# Refining a helical minibinder against the flagellar chaperone FliS

The target is the bacterial flagellar secretion chaperone FliS: MNAYTKNARAAYVKKDLENLSREEIVVKLYEALRIRLQAAIEEINDGNIARKAEHLSRGLAIVLELQASLDMEQGGEIAVNLNSLYNYLVSDLVTANLKNDTQKIVEALKVVEPLLEAWTEIARGKKSEARPEGENVEYVASSSQPDLTAINY

The starting design is a 68-residue minibinder: MEDEIIKKLEKIFKSELKKMEKKSKNNKDGRWFVPLFKALFPIFKKGSDPVRKIALKIMKKLYKLLTK

A model of the two together, with the target as the first chain:
Amino acid sequence: MNAYTKNARAAYVKKDLENLSREEIVVKLYEALRIRLQAAIEEINDGNIARKAEHLSRGLAIVLELQASLDMEQGGEIAVNLNSLYNYLVSDLVTANLKNDTQKIVEALKVVEPLLEAWTEIARGKKSEARPEGENVEYVASSSQPDLTAINY
Amino acid sequence: MEDEIIKKLEKIFKSELKKMEKKSKNNKDGRWFVPLFKALFPIFKKGSDPVRKIALKIMKKLYKLLTK
């Protein structure tokens, strides 16, 4: 697999998201994830275990999609450690789903919410800056970041 | 020992934050490194032990990139 195909921004993007930047897609995924986790807490508290399971299953799928989007070859140490962070989110959500453990979901939100804020700021900053991105890999990597760490070895 | 490192990192971050934010507005690397670093700090302070260790590793790398 070559670097051009691994820069799979279009392949990561579902067709209903075709005109969003890579950063905007990540923000949308994080927003959906937060909604699913918050809803799962509410459904557990209300005793609606089947609805909670649906929300957590959807949330887990979002975490896996974010994880699969990481550019491990260009992202270097940052991508490796973000991948490990997503592994722990997966573990926390699996445990929460199995045990109806709202504290595990709250712990996941403590990770998700600050990262959503970061990605929102990144996406807004990219929109305000127009640049020729195709010529400099470091610029493309640093400005693009659904692959989050493409500028690192 | 880890608490002392956390306090030192917090002091460094706060003292340099405004410089990093101004630099990041005109620099694509800083534009995503600074928001990510800011997000990792509450994760590092309040996350579970495995999450805290991972957050610290990312913060150390971002700090090095931002202070080059």

The site is a largely helical face of FliS. Binder helix 2 covers a mostly nonpolar strip formed by target V111, P114, L115, A118 and I122, with salt bridges from binder R31 to target E129 and binder K38 to target E121. Helix 3 runs along target E77, I78, N81, L82, S84, L85 and Y88.

Every structure and binding outcome here is a computational prediction, with no measurement behind it. Each variant is built from the current lead and compared with it, beginning with the starting design.

## R31N and I58N

R31N with I58N is predicted to bind more weakly than the current lead, and yields no reliable model of the complex. Binder N31 lacks the charge that paired R31 with target E129. N58 puts a polar amide where isoleucine rested against target N81 and L82, plausibly a costly place to bury one.

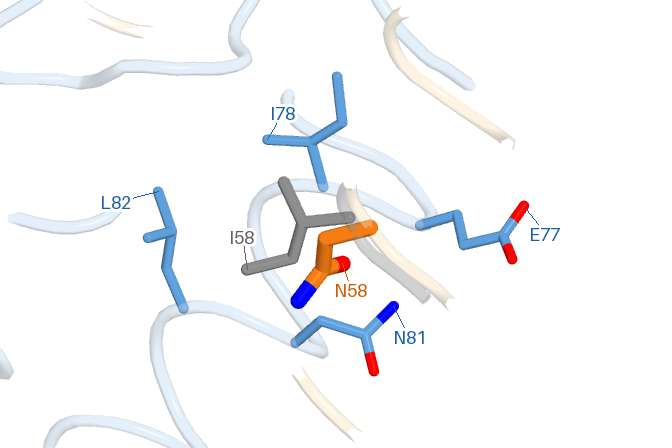
I58N laid onto the earlier design's pose near target E77, I78, N81 and L82, with the old side chain gray, the new one orange and target residues blue. The close-ups each come from a single predicted structure, whose polar contacts are dashed; the text follows the consensus of the predictions, so the two can differ.

## R31M and V51S

With R31M and V51S, the binder is expected to bind FliS less readily. Its placement becomes uncertain, so only the old contacts offer clues. Methionine cannot keep the salt bridge to target E129, and serine offers less nonpolar surface than binder V51 gave target L85 and Y88. Either could matter.

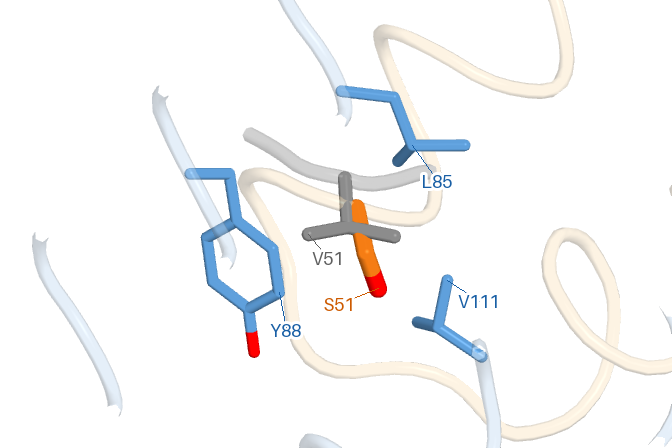
V51S beside target L85, Y88 and V111.

## K46R and P50E

If K46R and P50E are made, binding is likely to be poorer. Binder K46 only grazes target K110, while P50 leans on target Y88 near the start of helix 3. The variant has no dependable bound structure, and these modest contacts do not explain the setback.

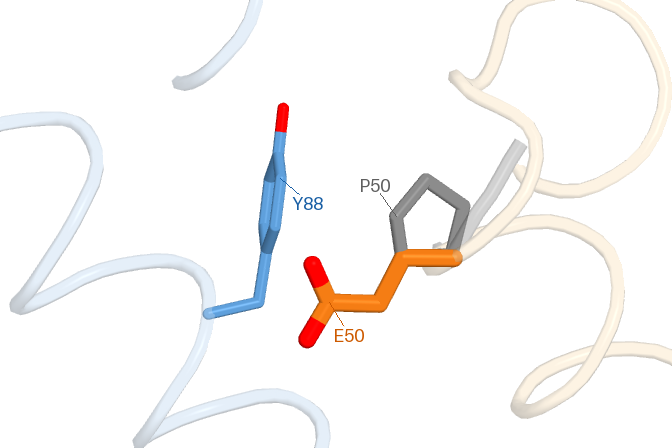
P50E beside target Y88.

## K61S and L65K

Against the current lead, K61S with L65K gives stronger predicted binding. In helix 3, binder S61 keeps the lysine's contacts with target E77 and I78 and adds a hydrogen bond to target N81. K65 settles against I78, which leucine scarcely reached; lysine's hydrocarbon stem can cover a nonpolar residue while its charge stays in water.

Elsewhere, binder F33 gains target I78, I58 gains target L85, and the K57 backbone hydrogen-bonds to N81. Binder P42 loses target P114, and I54 loses N81. A closer fit around I78 and N81 may explain the gain, and both changes enter the current lead.

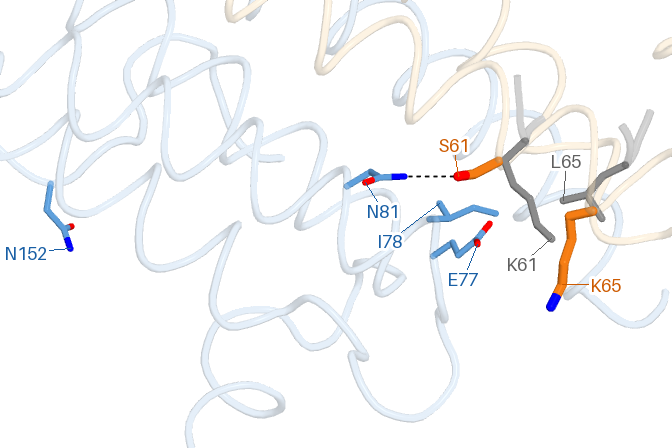
K61S and L65K with target E77, I78, N81 and N152.

## S61A and K65L

Carrying S61A and K65L, the binder is predicted to engage the target less readily. Binder A61 has no hydroxyl for target N81 and touches only target E77, while L65 still meets target I78. The pose shifts: binder P42 regains target P114, but F33 leaves I78, and the hydrogen bonds from the K57 backbone to N81 and from R31 to target G125 disappear. This suggests that serine helps seat helix 3, though the lysine may contribute too.

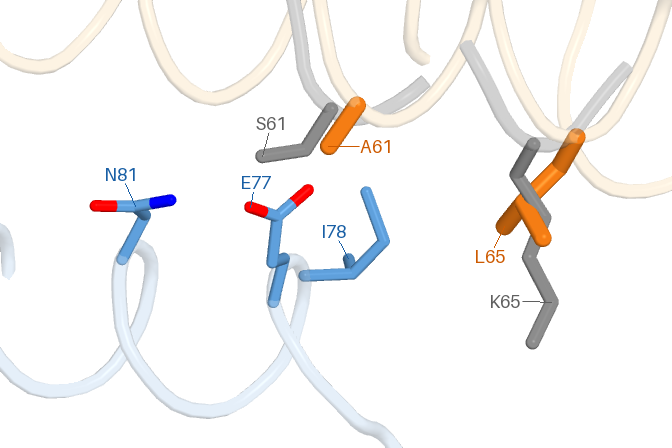
S61A and K65L with target E77, I78 and N81.

## R31N and I58L

If R31N and I58L are introduced, binding is likely to be comparable, so the current lead stays. Binder N31 gives up arginine's salt bridge to target E129 and hydrogen bond to the G125 backbone, and merely brushes target I122. L58 keeps target N81 and L82 and trades L85 for I78. A gain may offset a loss here. Since N31 is tolerated, I58N looks the likelier problem in the first variant.

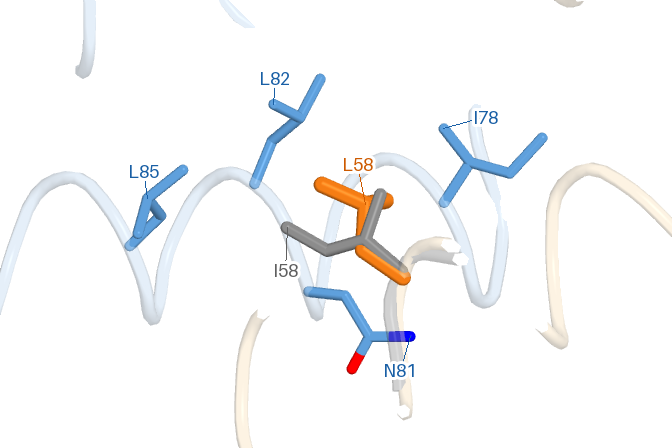
I58L among target I78, N81, L82 and L85.

## I43S and P50A

Compared with the current lead, I43S with P50A is modelled as binding much more weakly, with no trustworthy placement. Binder I43 covers target V111, P114 and L115 from helix 2, a hydrophobic patch that small, polar serine would leave poorly filled. P50 hardly contacts target Y88 in the current lead, making I43S the likelier cause.

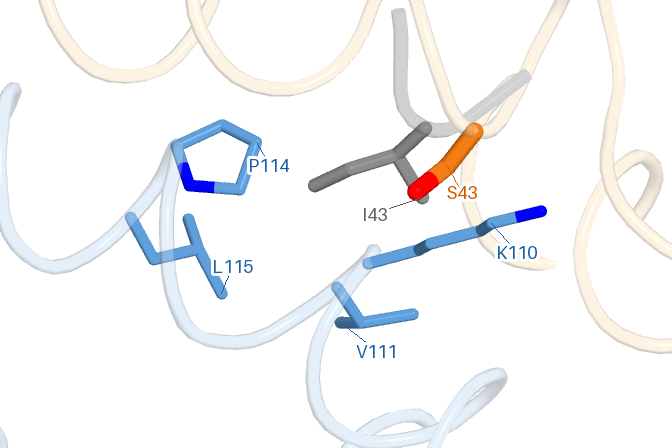
I43S near target K110, V111, P114 and L115.

## W32Y and V51E

With W32Y and V51E, the binder is expected to bind far less readily, and the complex cannot be modelled with confidence. Tyrosine keeps an aromatic ring where binder W32 meets target I122. Glutamate is the harsher substitution, placing a charge where V51 rests on target Y88. Both polar replacements of V51 accompany losses, hinting that it should stay nonpolar.

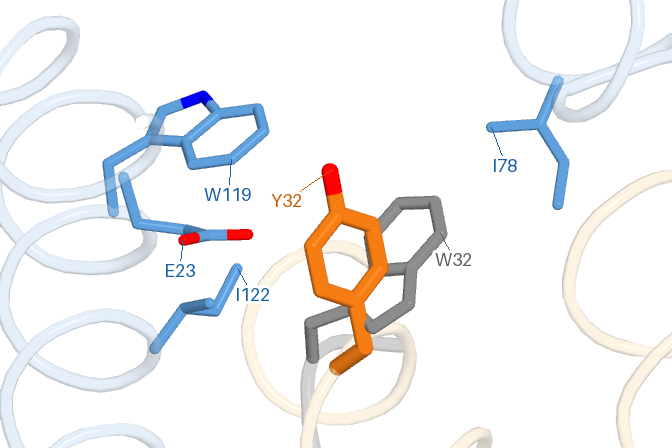
W32Y near target E23, I78, W119 and I122.

## L36K and K65E

If L36K and K65E are made, binding is likely to be much poorer. No convincing bound arrangement emerges. Binder L36 lies against target I122, in hydrophobic surroundings that would poorly accommodate a charge. K65E also brings a shorter, acidic side chain to target I78, close to the acidic E77. Either could be disruptive.

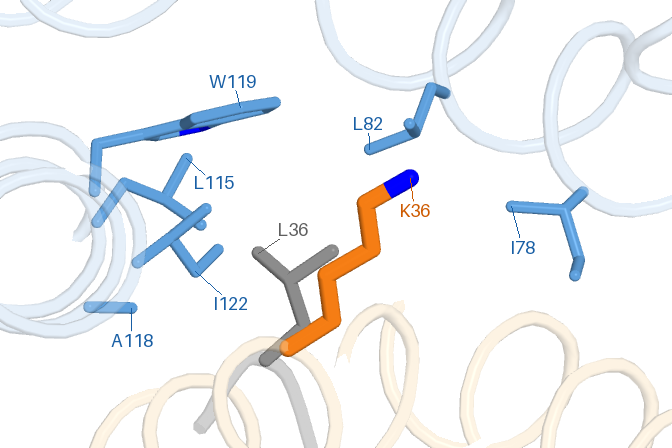
L36K laid onto the earlier design's pose among target I78, L82, L115, A118, W119 and I122.

## L36W and S61Y

Set against the current lead, L36W with S61Y gives much weaker predicted binding and an unresolved pose. Tryptophan may crowd the space binder L36 occupies beside target I122. Tyrosine carries its hydroxyl too far out to copy the bond from binder S61 to target N81. Excess bulk is a plausible explanation at either position.

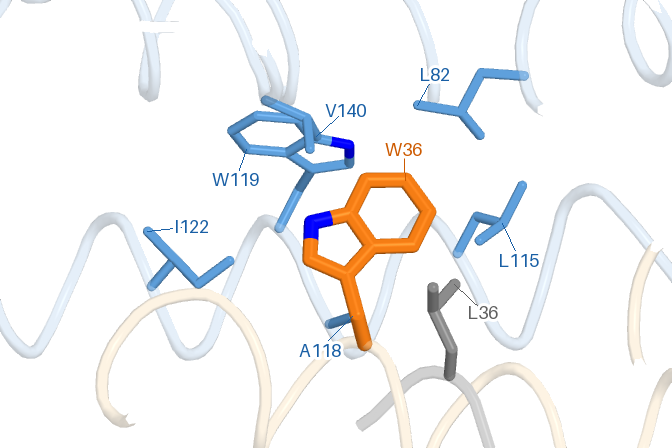
L36W among target L82, L115, A118, W119, I122 and V140.

## K28L and P35A

Given K28L and P35A, the binder is predicted to bind far less readily. In the loop, binder K28 only skimmed target E129, and L28 now meets target K126. In helix 2, P35 spanned target A118, E121 and I122, whereas alanine reaches only I122.

The binder shifts, bringing W32 onto target W119 and P42 onto target P114 but breaking the K57 backbone bond to target N81. The new contacts apparently do not make up for the losses.

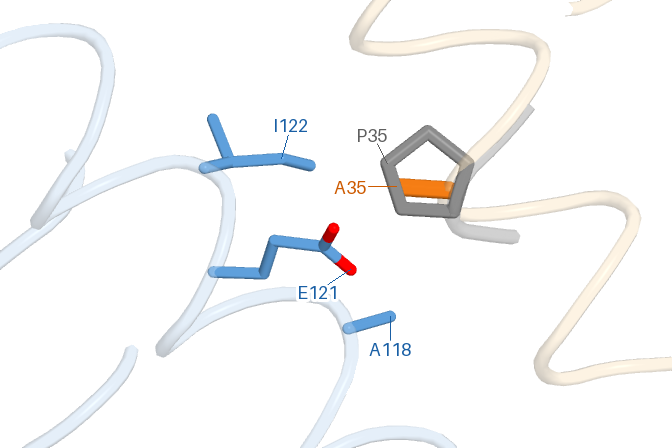
P35A facing target A118, E121 and I122.

## P35V and P50M

If P35V and P50M are combined, binding is likely to be poorer. Binder V35 retains target A118, E121 and I122, and M50 makes fuller contact with target Y88. However, the pose moves: binder R31 loses its bond to the target G125 backbone and takes over the E121 salt bridge from binder K38. That rearrangement may be the cost, since the changed residues' own contacts show no obvious defect.

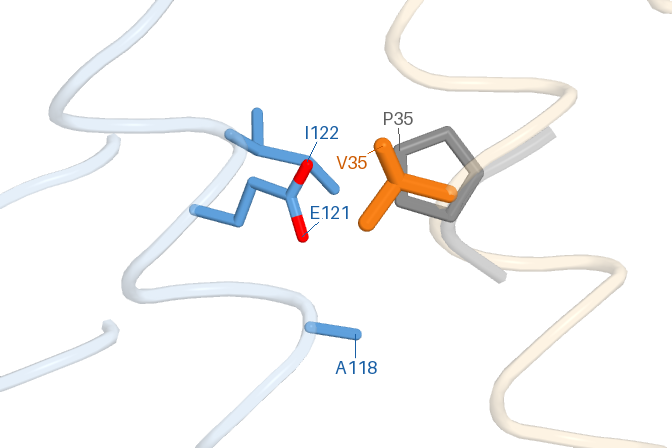
P35V facing target A118, E121 and I122.

## W32E and I58L

Relative to the current lead, W32E with I58L is computed to bind more strongly, and both changes are carried forward. Binder L58 again exchanges target L85 for I78 while keeping N81 and L82; leucine may suit both this spot and the helix. E32 only grazes target I122, and binder R31 loses its bond to the target G125 backbone.

These contacts do not fully explain the gain. They do suggest that position 32 needs no aromatic ring, which strengthens the earlier suspicion of V51E.

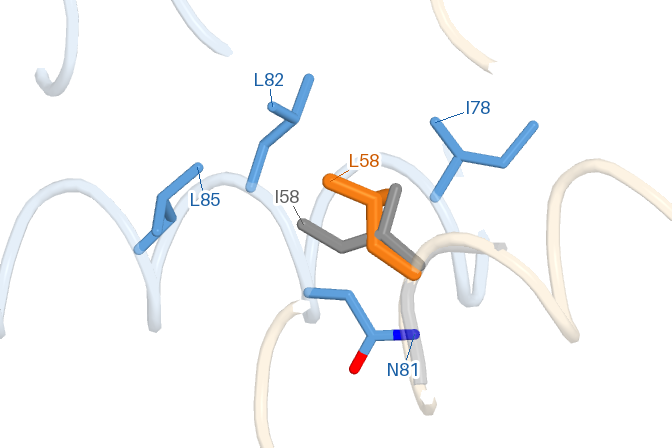
I58L with target I78, N81, L82 and L85.

## P35I and P50E

With P35I and P50E, the binder is expected to bind FliS more readily, and this variant becomes the current lead. Binder I35 covers target A118, E121 and I122 with more nonpolar surface than proline or valine offers. E50 lies against target Y88, which P50 no longer steadily touched.

Binder E32 now rests on target I122 and P42 on target P114, while R31 swaps its E129 salt bridge for a hydrogen bond to the target E121 backbone. Helix 2 may be better seated, but neither change can take sole credit. P50E also appeared in a losing variant, so its partner or background seems to matter.

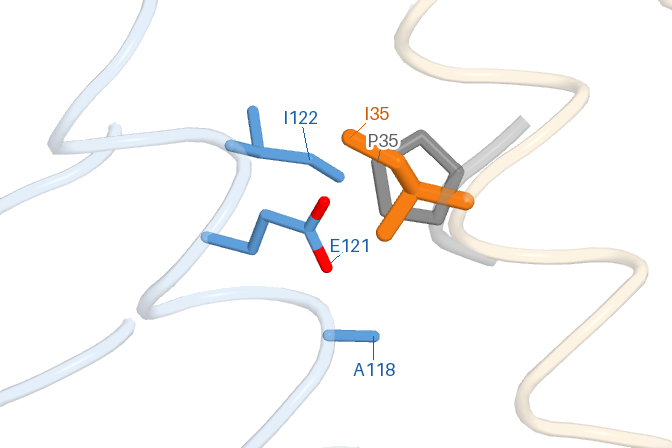
P35I against target A118, E121 and I122.

## K38R and P42K

If K38R and P42K are made, binding is likely to be much poorer. Yet binder R38 forms a salt bridge to target E121, where K38 had no steady contact, and K42 keeps target P114 while pairing with target E117. Binder K28 also gains target E129, though R31 loses its bond to the E121 backbone. The contacts leave so large a drop unexplained; removing proline may alter the shape of helix 2.

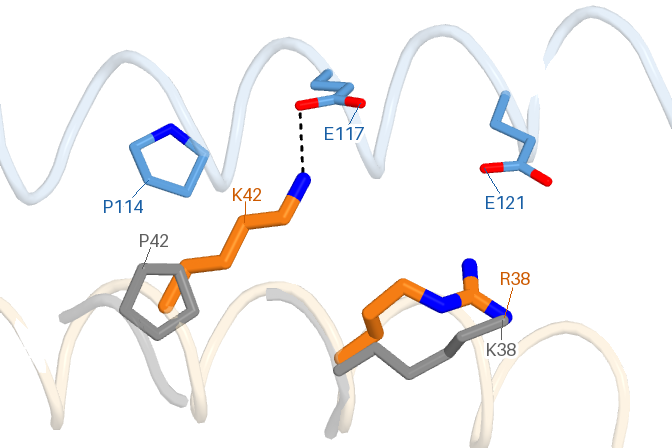
P42K and K38R with target P114, E117 and E121.

## K14E and K38R

Against the current lead, K14E with K38R gives weaker predicted binding. Binder position 14, in helix 1, has no steady target contact with either side chain, and R38 again pairs with target E121. The contacts reveal no cause, but this salt bridge has now appeared in both losing K38R variants. An exposed ion pair may barely repay the water it displaces.

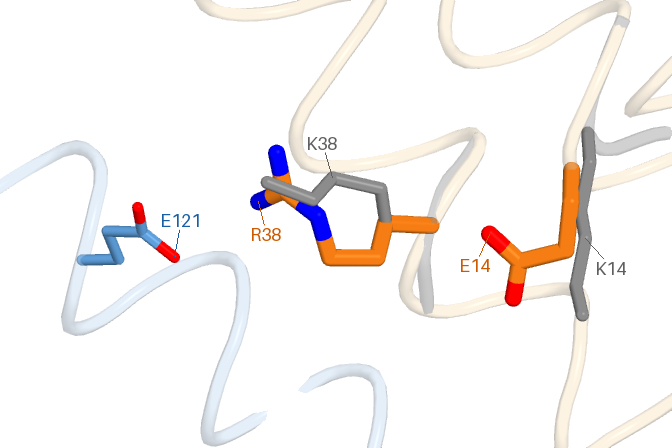
K38R and K14E, with target E121 drawn.

## The resulting design

The best design carries W32E, P35I, P50E, I58L, K61S and L65K: MEDEIIKKLEKIFKSELKKMEKKSKNNKDGREFVILFKALFPIFKKGSDEVRKIALKLMKSLYKKLTK

It is predicted to bind far better than the starting design, with a confidently modelled interface. In that model, binder E32 pairs with target K126 despite lying near the like-charged target E23. Binder K64 forms a salt bridge with target E77, and L36 contacts target W119 as well as I122.

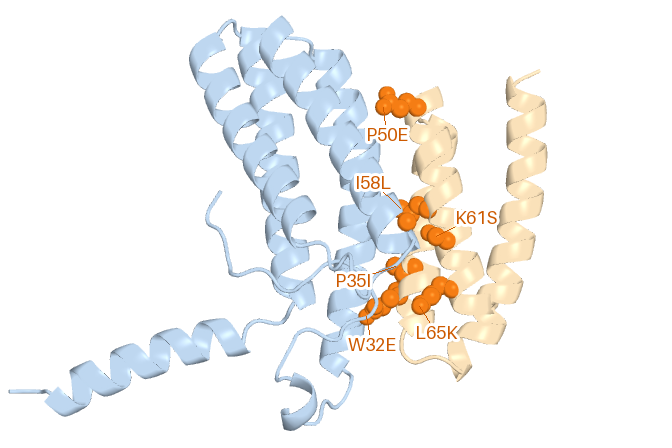
The whole final complex, with the target pale blue, the binder pale orange and side chains that differ from the start as orange spheres.

## What FliS wants from a binder

Because the changes came in pairs, preferences at single positions are inferences. On binder helix 2, the predictions favor medium-sized aliphatic side chains: I35 over target A118, E121 and I122, L36 against W119 and I122, and I43 on V111, P114 and L115. Binder A39 and P42 sit against target P114, and position 32 accepts glutamate.

On helix 3, they favor nonpolar V51 at target Y88, I54 at S84 and L85, and L58 at I78, N81 and L82. A small hydrogen-bonding residue, S61, suits target N81, while binder F33, L62 and K65 help cover target I78.

The predictions disfavor polar residues at binder positions 43, 51 and 58, charge or large rings at 36, an aromatic at 61, and alanine at 35. Extra salt bridges from positions 38 and 42 bring no predicted benefit, so a close nonpolar fit appears to matter more than added ion pairs.